The nanobody covers a patch of β-strands and adjoining loops on an RNA-binding S4 domain-containing protein, a surface that mixes charged side chains, exposed backbone and a few hydrophobic residues. All structures and outcomes here are computed predictions, and none comes from an experiment.

Target sequence: MTPPEDSVRADTWIWCVRLVKTRSQATEACRAGHVRLNGERIKPAHLVRAGDEIRFRLAGRERIVIITKVLRKRVGAPVAAECFVDHSPPVPRDPTPAVAVRDRGAGRPTKRDRRVLERLRDQPRPPGPL

Starting nanobody: QVQLVESGGGLVQPGGSLRLSCVASGFTFSIFTFNWFRQAPGKEREFVAGVTPGRGIPYYADSVKGRFTVSRDDAKNTVYLQMNSLKPEDTGVYYCKRLGTYTAKTLWGQGTQVTVSS

The two are predicted to dock like this:
Amino acid sequence: MTPPEDSVRADTWIWCVRLVKTRSQATEACRAGHVRLNGERIKPAHLVRAGDEIRFRLAGRERIVIITKVLRKRVGAPVAAECFVDHSPPVPRDPTPAVAVRDRGAGRPTKRDRRVLERLRDQPRPPGPL
Amino acid sequence: QVQLVESGGGLVQPGGSLRLSCVASGFTFSIFTFNWFRQAPGKEREFVAGVTPGRGIPYYADSVKGRFTVSRDDAKNTVYLQMNSLKPEDTGVYYCKRLGTYTAKTLWGQGTQVTVSS
Repeated sequence: MTPPEDSVRADTWIWCVRLVKTRSQATEACRAGHVRLNGERIKPAHLVRAGDEIRFRLAGRERIVIITKVLRKRVGAPVAAECFVDHSPPVPRDPTPAVAVRDRGAGRPTKRDRRVLERLRDQPRPPGPL
Repeated sequence: QVQLVESGGGLVQPGGSLRLSCVASGFTFSIFTFNWFRQAPGKEREFVAGVTPGRGIPYYADSVKGRFTVSRDDAKNTVYLQMNSLKPEDTGVYYCKRLGTYTAKTLWGQGTQVTVSS
């Protein structure tokens, strides 16, 4: 196996993009089996690349992100946000009207965690396309 | 039967364009994220572009930003990759990938060859 130049350890990347506060938290989440890469549990040293989906829980909160840029150093929050796509929760489609209570908090549409932020004047760079 | 089938590859001169298609069958298309990857001879498969479900937010590798556009048509169960301003380094086999989830494993297509040659 050749060392890929556009990859980085999973625990490093998670810390670099500020999904956790410390590098040790990232390492421990991986070791505890709380981090999945494309659906499969991984070790902290497992290499990740652009296009990979990371799913993990920390402090009772699940995060699902798709890597768009590999980083080897921790960056500030605005830059970190450009390095992944936050994959919104599933779209809830109530077929209708009504009276059905699905669960607490049910029924939200697609997350638009973003962006179509092109509406800001000279829009800052989104993580998406041109 | 669960599958992805890529098409639209071919031989093109530098500066040319191609449009790839990835037709999905056997599963609920609209809830999955799809990526395009490519593999040049002797190299590892590398990420090119992807598109989320729902609003269809596209995302790209730096090497293709501004030249490639990914999109999806949920009514046709199809993901597209429009490739403009092609360069010899874009040569390779292009694969469609359905990202895995909790309950559905990663799925790859068989690939379509793109050759950019002067």

Numbering runs sequentially along each chain, with no antibody scheme. At the outset, the binder's framework meets target Arg49, Ala50 and Gly51, and CDR1 hydrogen-bonds to the backbone of that glycine. CDR2 lies against target Ile66, Val85 and His87, while CDR3 reaches target Arg36 and Glu53.

## Round 1: Position 55

Arg55→Trp in CDR2 is predicted to weaken binding sharply. The arginine has no stable partner on the target, yet with tryptophan the nanobody cannot be placed reliably, so no lost contact explains the result. The starting sequence remains the working design.

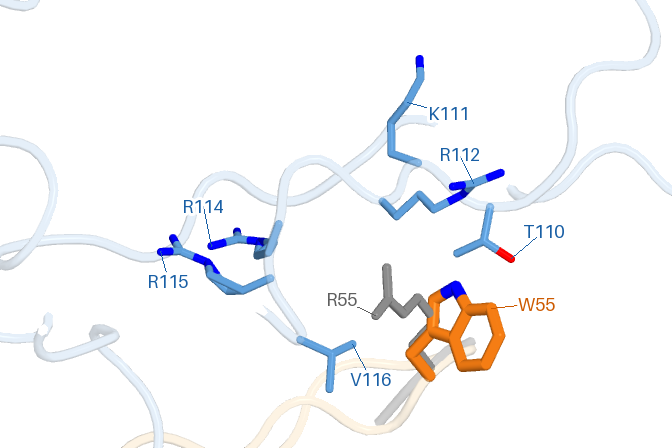
Arg55→Trp is shown with the old side chain in gray, the new one in orange, and target residues including Arg112, Arg114 and Arg115 in blue. Dashes in these pictures mark polar contacts in a single prediction; only those that persist from model to model count as bonds in the text.

## Round 2: Positions 100 and 101

Gly100→Phe + Thr101→Tyr in CDR3 is far inferior by the score. The glycine grazes target Asn38 and Glu53, and the threonine grazes target Gly39 and Arg55. The variant has no convincing binding mode. Two rings may crowd this edge, though their effects cannot be separated.

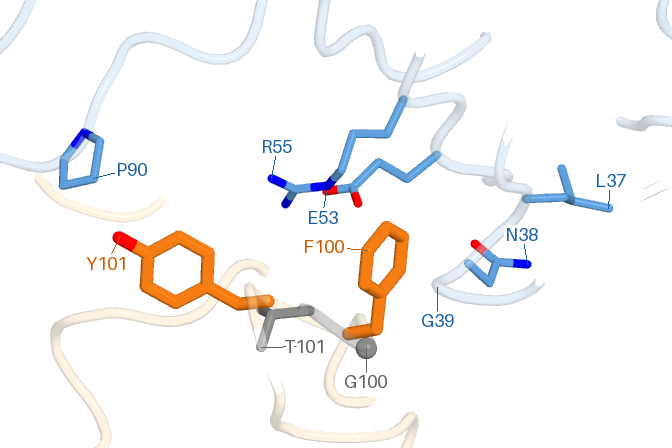
Gly100→Phe + Thr101→Tyr, with target Asn38, Gly39, Glu53 and Arg55.

## Round 3: Position 102

Tyr102→Asp in CDR3 is predicted to strengthen binding and enters the working design. Both side chains rest against target Arg36, although the nanobody shifts. The ring appears dispensable, but the shared contact does not explain why aspartate does better.

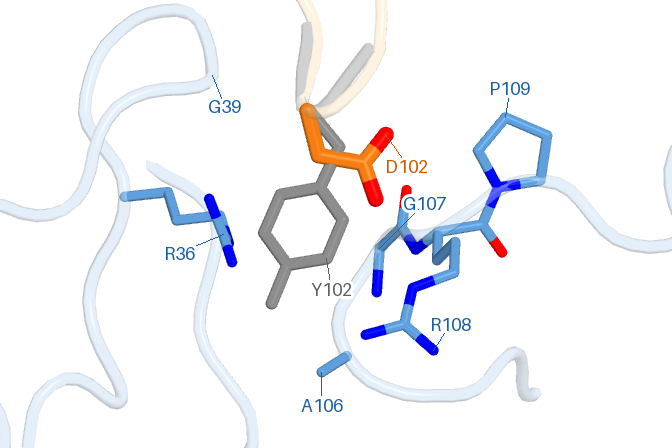
Tyr102→Asp, with target residues including Arg36, Gly39 and Arg108.

## Round 4: Position 31

With Ile31→Tyr in CDR1, predicted binding becomes much weaker. The isoleucine makes no lasting target contact, and the tyrosine variant's placement is uncertain, leaving the cause unclear.

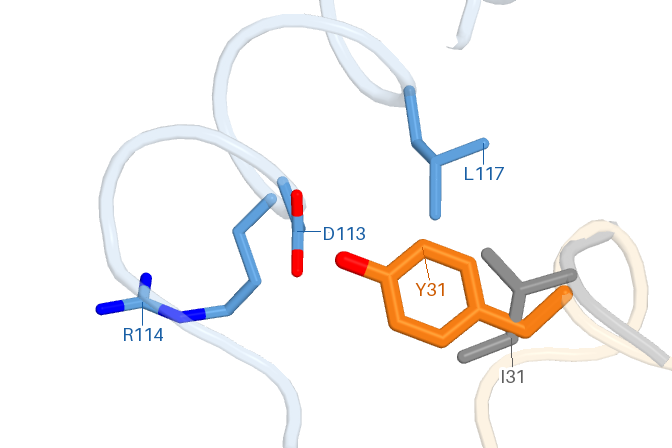
Ile31→Tyr, with target Asp113, Arg114 and Leu117.

## Round 5: Position 101

Thr101→Leu is superior by the score and is carried forward. Threonine brushes target Asn38 and Gly39; leucine, in an adjusted pose, also reaches target Glu53 and Arg55. These contacts are all light, but the longer aliphatic side chain may cover this surface more fully.

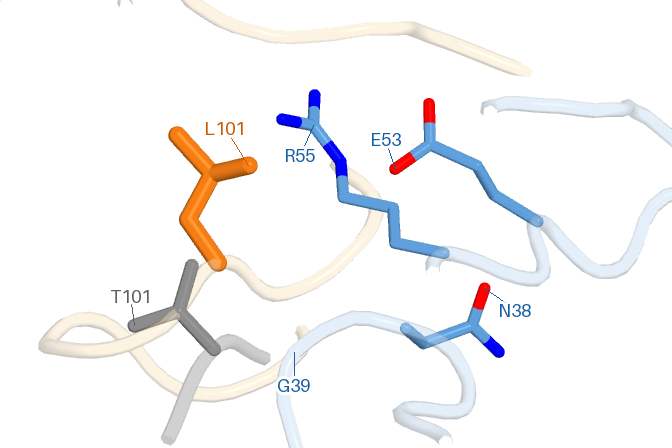
Thr101→Leu, with target Asn38, Gly39, Glu53 and Arg55.

## Round 6: Positions 52 and 99

Thr52→Leu + Leu99→Lys is predicted to weaken binding greatly. In the working design, CDR2's Thr52 sits against target His87, while CDR3's Leu99 skims target Asn38, Gly51, Glu53 and Ile66. Lysine might seem a natural partner for that glutamate, but the double mutant finds no dependable pose. Either mutation could be responsible.

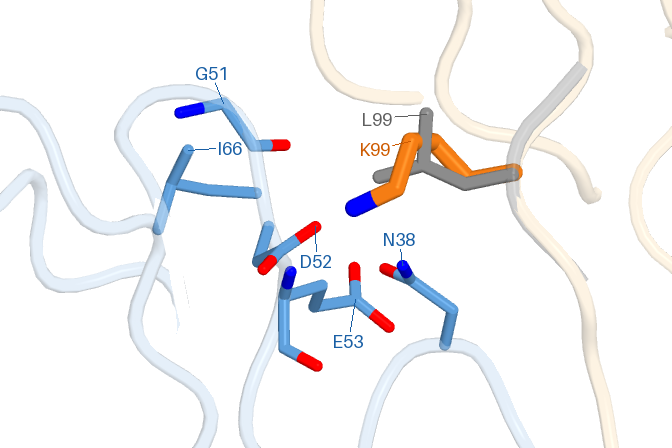
Leu99→Lys, with target Asn38, Gly51, Asp52, Glu53 and Ile66.

## Round 7: Positions 56 and 59

Gly56→Asn + Tyr59→Ala in CDR2 is predicted to strengthen binding, and both join the working design. Position 56 has no persistent contact before or after. The tyrosine lies across target Ile66, Thr68 and Val85, whereas alanine keeps only the valine.

The nanobody moves, and its Arg55 gains a hydrogen bond to the backbone of target Ser88. Removing the ring may let the loop settle differently, but neither mutation can be credited alone.

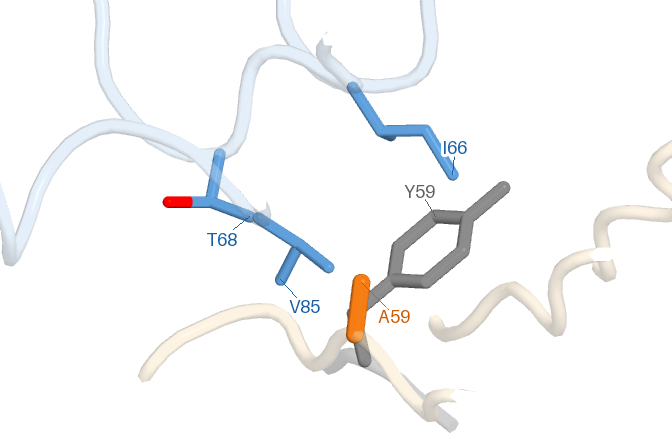
Tyr59→Ala, with target Ile66, Thr68 and Val85.

## Round 8: Position 100

By the score, Gly100→Arg is far inferior. The glycine now makes a backbone-to-backbone hydrogen bond with target Gly39, and with arginine no reliable complex emerges. This close approach probably depends on glycine's small size or flexibility, which would also fit the phenylalanine variant in round 2.

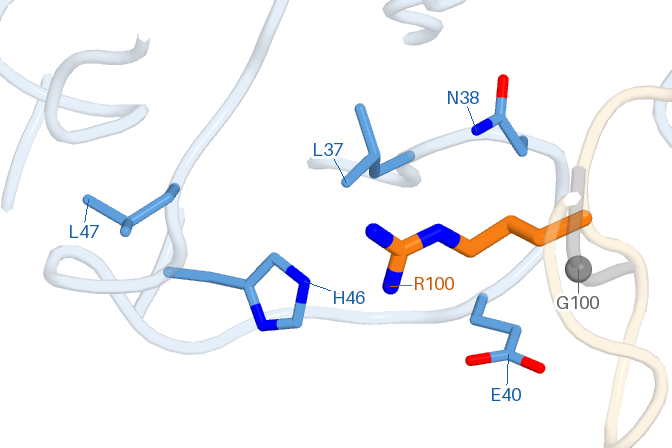
Gly100→Arg, with target residues including Leu37, Asn38 and Glu40.

## Round 9: Position 54

Gly54→Tyr in CDR2 is predicted to weaken binding substantially. Neither residue holds a target contact. The pose changes and binder Leu99 gains packing against target Asn38, so the contacts offer no clear reason for the loss.

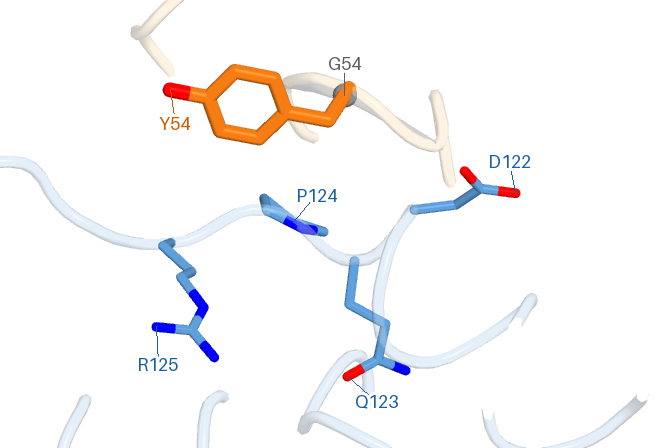
Gly54→Tyr, with target Asp122, Gln123, Pro124 and Arg125.

## Round 10: Position 102

Asp102→Asn leaves predicted binding essentially unchanged, and aspartate stays. Each makes only glancing contact with target Gly39, suggesting that the negative charge matters little in the current pose.

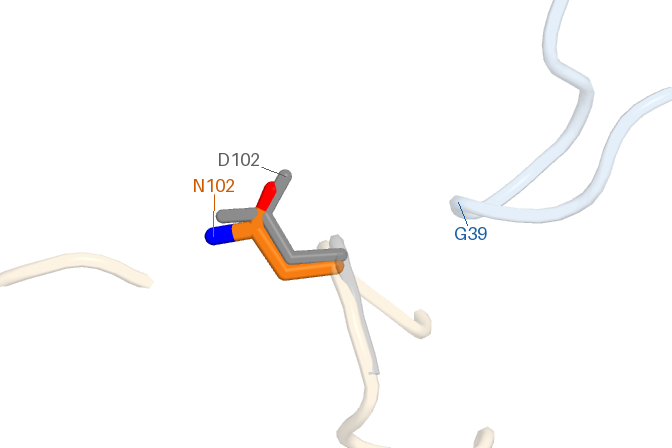
Asp102→Asn, with target Gly39.

## Round 11: Position 99

Leu99→Gln proves greatly inferior by the score. Leucine leans on target Glu53, whereas the glutamine variant has no well-defined placement. Leucine may be covering the glutamate's methylene groups, a job less suited to a polar amide.

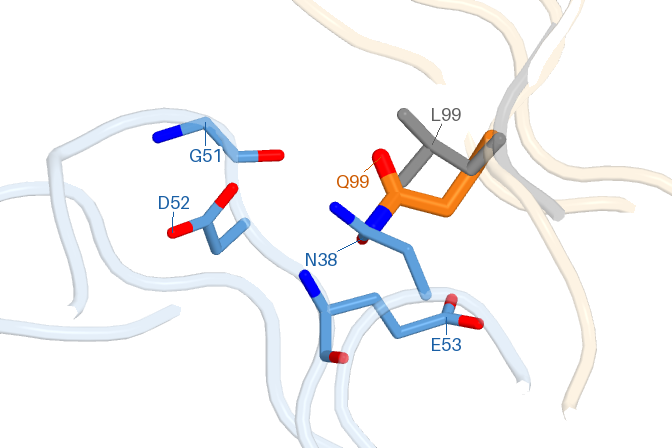
Leu99→Gln, with target Asn38, Gly51, Asp52 and Glu53.

## Round 12: Position 54

Gly54→Leu is about level by the score and is not adopted. Like glycine, leucine has no steady target partner. The position evidently tolerates a side chain, so a strict need for glycine cannot explain the tyrosine result.

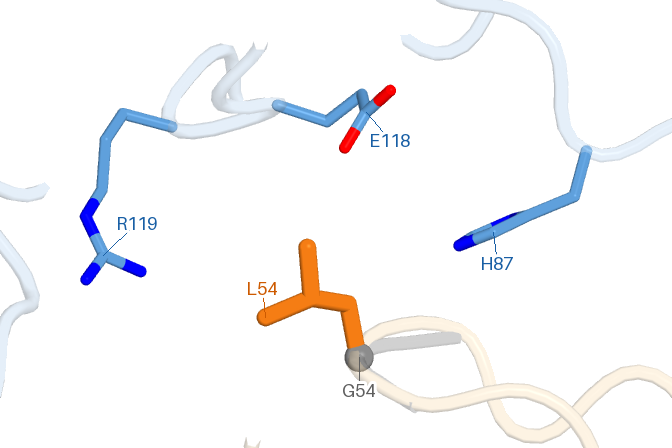
Gly54→Leu, with target His87, Glu118 and Arg119.

## Round 13: Positions 54 and 105

Gly54→Lys + Lys105→Arg brings a large predicted weakening of binding. Position 54 still has no stable contact. CDR3's Lys105 forms a salt bridge with target Glu40, which arginine fails to keep despite its matching charge. The nanobody shifts, and its Gly100 loses the hydrogen bond to target Gly39. These losses plausibly explain the drop, though either mutation could trigger them.

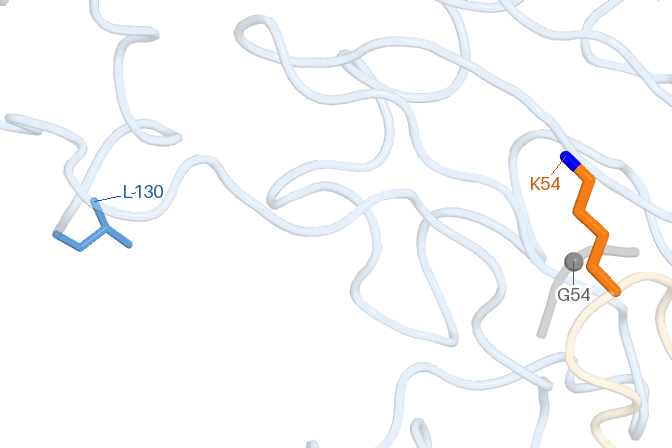
Gly54→Lys, with target Leu130.

## Round 14: Position 33

Thr33→Asn in CDR1 is far inferior by the score. Both residues hydrogen-bond to target Glu53, but the pose moves and the backbone bond between binder Gly100 and target Gly39 disappears. Asparagine's longer reach may preserve the local bond at the expense of CDR3's alignment.

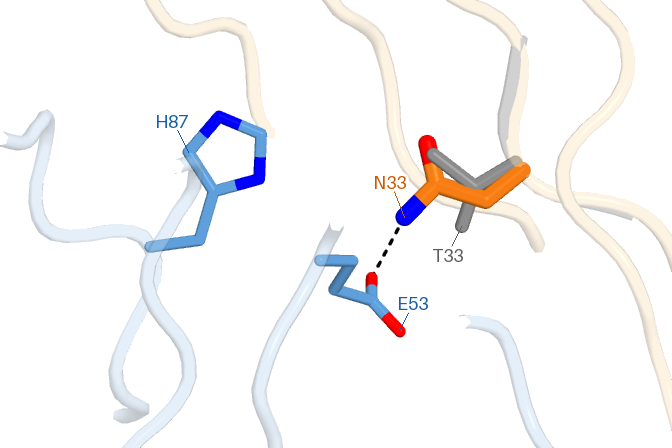
Thr33→Asn, with target Glu53 and His87.

## Round 15: Positions 99 and 102

Leu99→Phe + Asp102→Asn is predicted to weaken binding severely. Leucine's packing against target Glu53 and aspartate's light touch on target Gly39 give way to an uncertain pose. Since Asp102→Asn alone is neutral, phenylalanine is the likelier cause, perhaps because its rigid ring fits poorly.

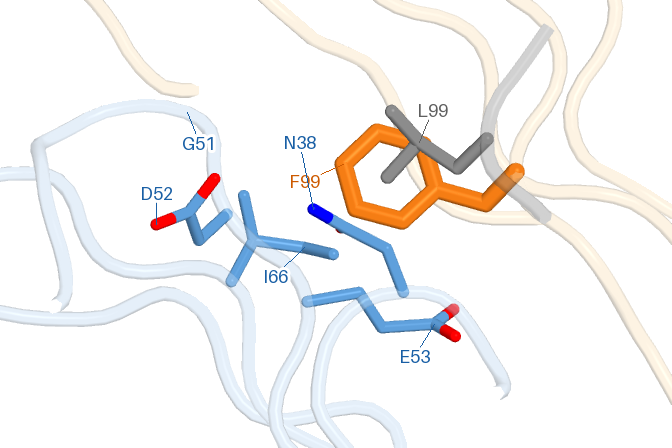
Leu99→Phe, with target Asn38, Gly51, Asp52, Glu53 and Ile66.

## Round 16: Position 99

With Leu99→Glu, the design is far inferior by the score. A carboxylate replaces the leucine beside target Glu53, and no trustworthy pose results. Repulsion may contribute, but uncharged replacements also fare badly, suggesting that leucine's shape and hydrophobicity both matter.

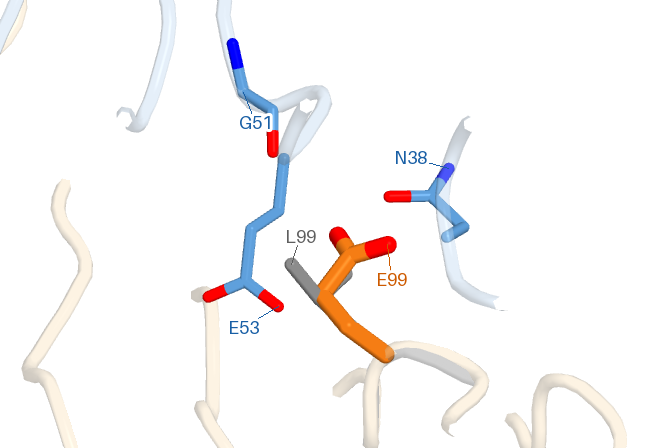
Leu99→Glu, with target Asn38, Gly51 and Glu53.

## The resulting design

The best design carries Gly56→Asn + Tyr59→Ala + Thr101→Leu + Tyr102→Asp. It is far superior to the start by the score, and its interface is predicted with confidence.

Final nanobody: QVQLVESGGGLVQPGGSLRLSCVASGFTFSIFTFNWFRQAPGKEREFVAGVTPGRNIPAYADSVKGRFTVSRDDAKNTVYLQMNSLKPEDTGVYYCKRLGLDTAKTLWGQGTQVTVSS

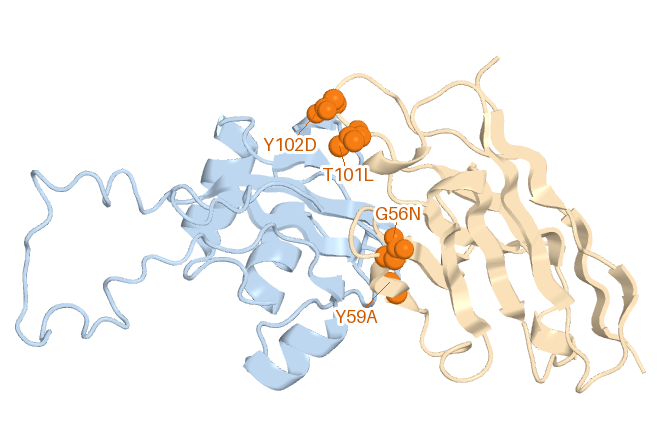
The whole final complex, with the target in pale blue, the binder in pale orange and side chains that differ from the start as orange spheres.

## What this target wants

The predictions favor a binder that holds the stretch around target Gly39 through Gly100's backbone hydrogen bond and Lys105's salt bridge to target Glu40. Target Glu53 is best served by two binder residues: a short hydrogen-bonding Thr33 and an aliphatic Leu99. In CDR3, leucine is preferred to threonine at 101, and either aspartate or asparagine suits 102.

In CDR2, Ile57 and the small Ala59 meet target Val85, Thr52 rests against target His87, and Arg55 bonds to the backbone of target Ser88. Binder Asn35 bonds to the backbone of target Gly51, binder Phe47 covers target Ala50 and Gly51, and binder Asp62 pairs with target Lys69, though no round tests these three. Also untested is binder Glu44, which ends up near the like-charged target Asp6.

The predictions argue against polar, charged or aromatic replacements for binder Leu99, bulk at binder position 100, and new aromatic rings at binder positions 31, 54 and 55. Even conservative substitutions are disfavored when they come with the loss of CDR3's backbone bond to target Gly39.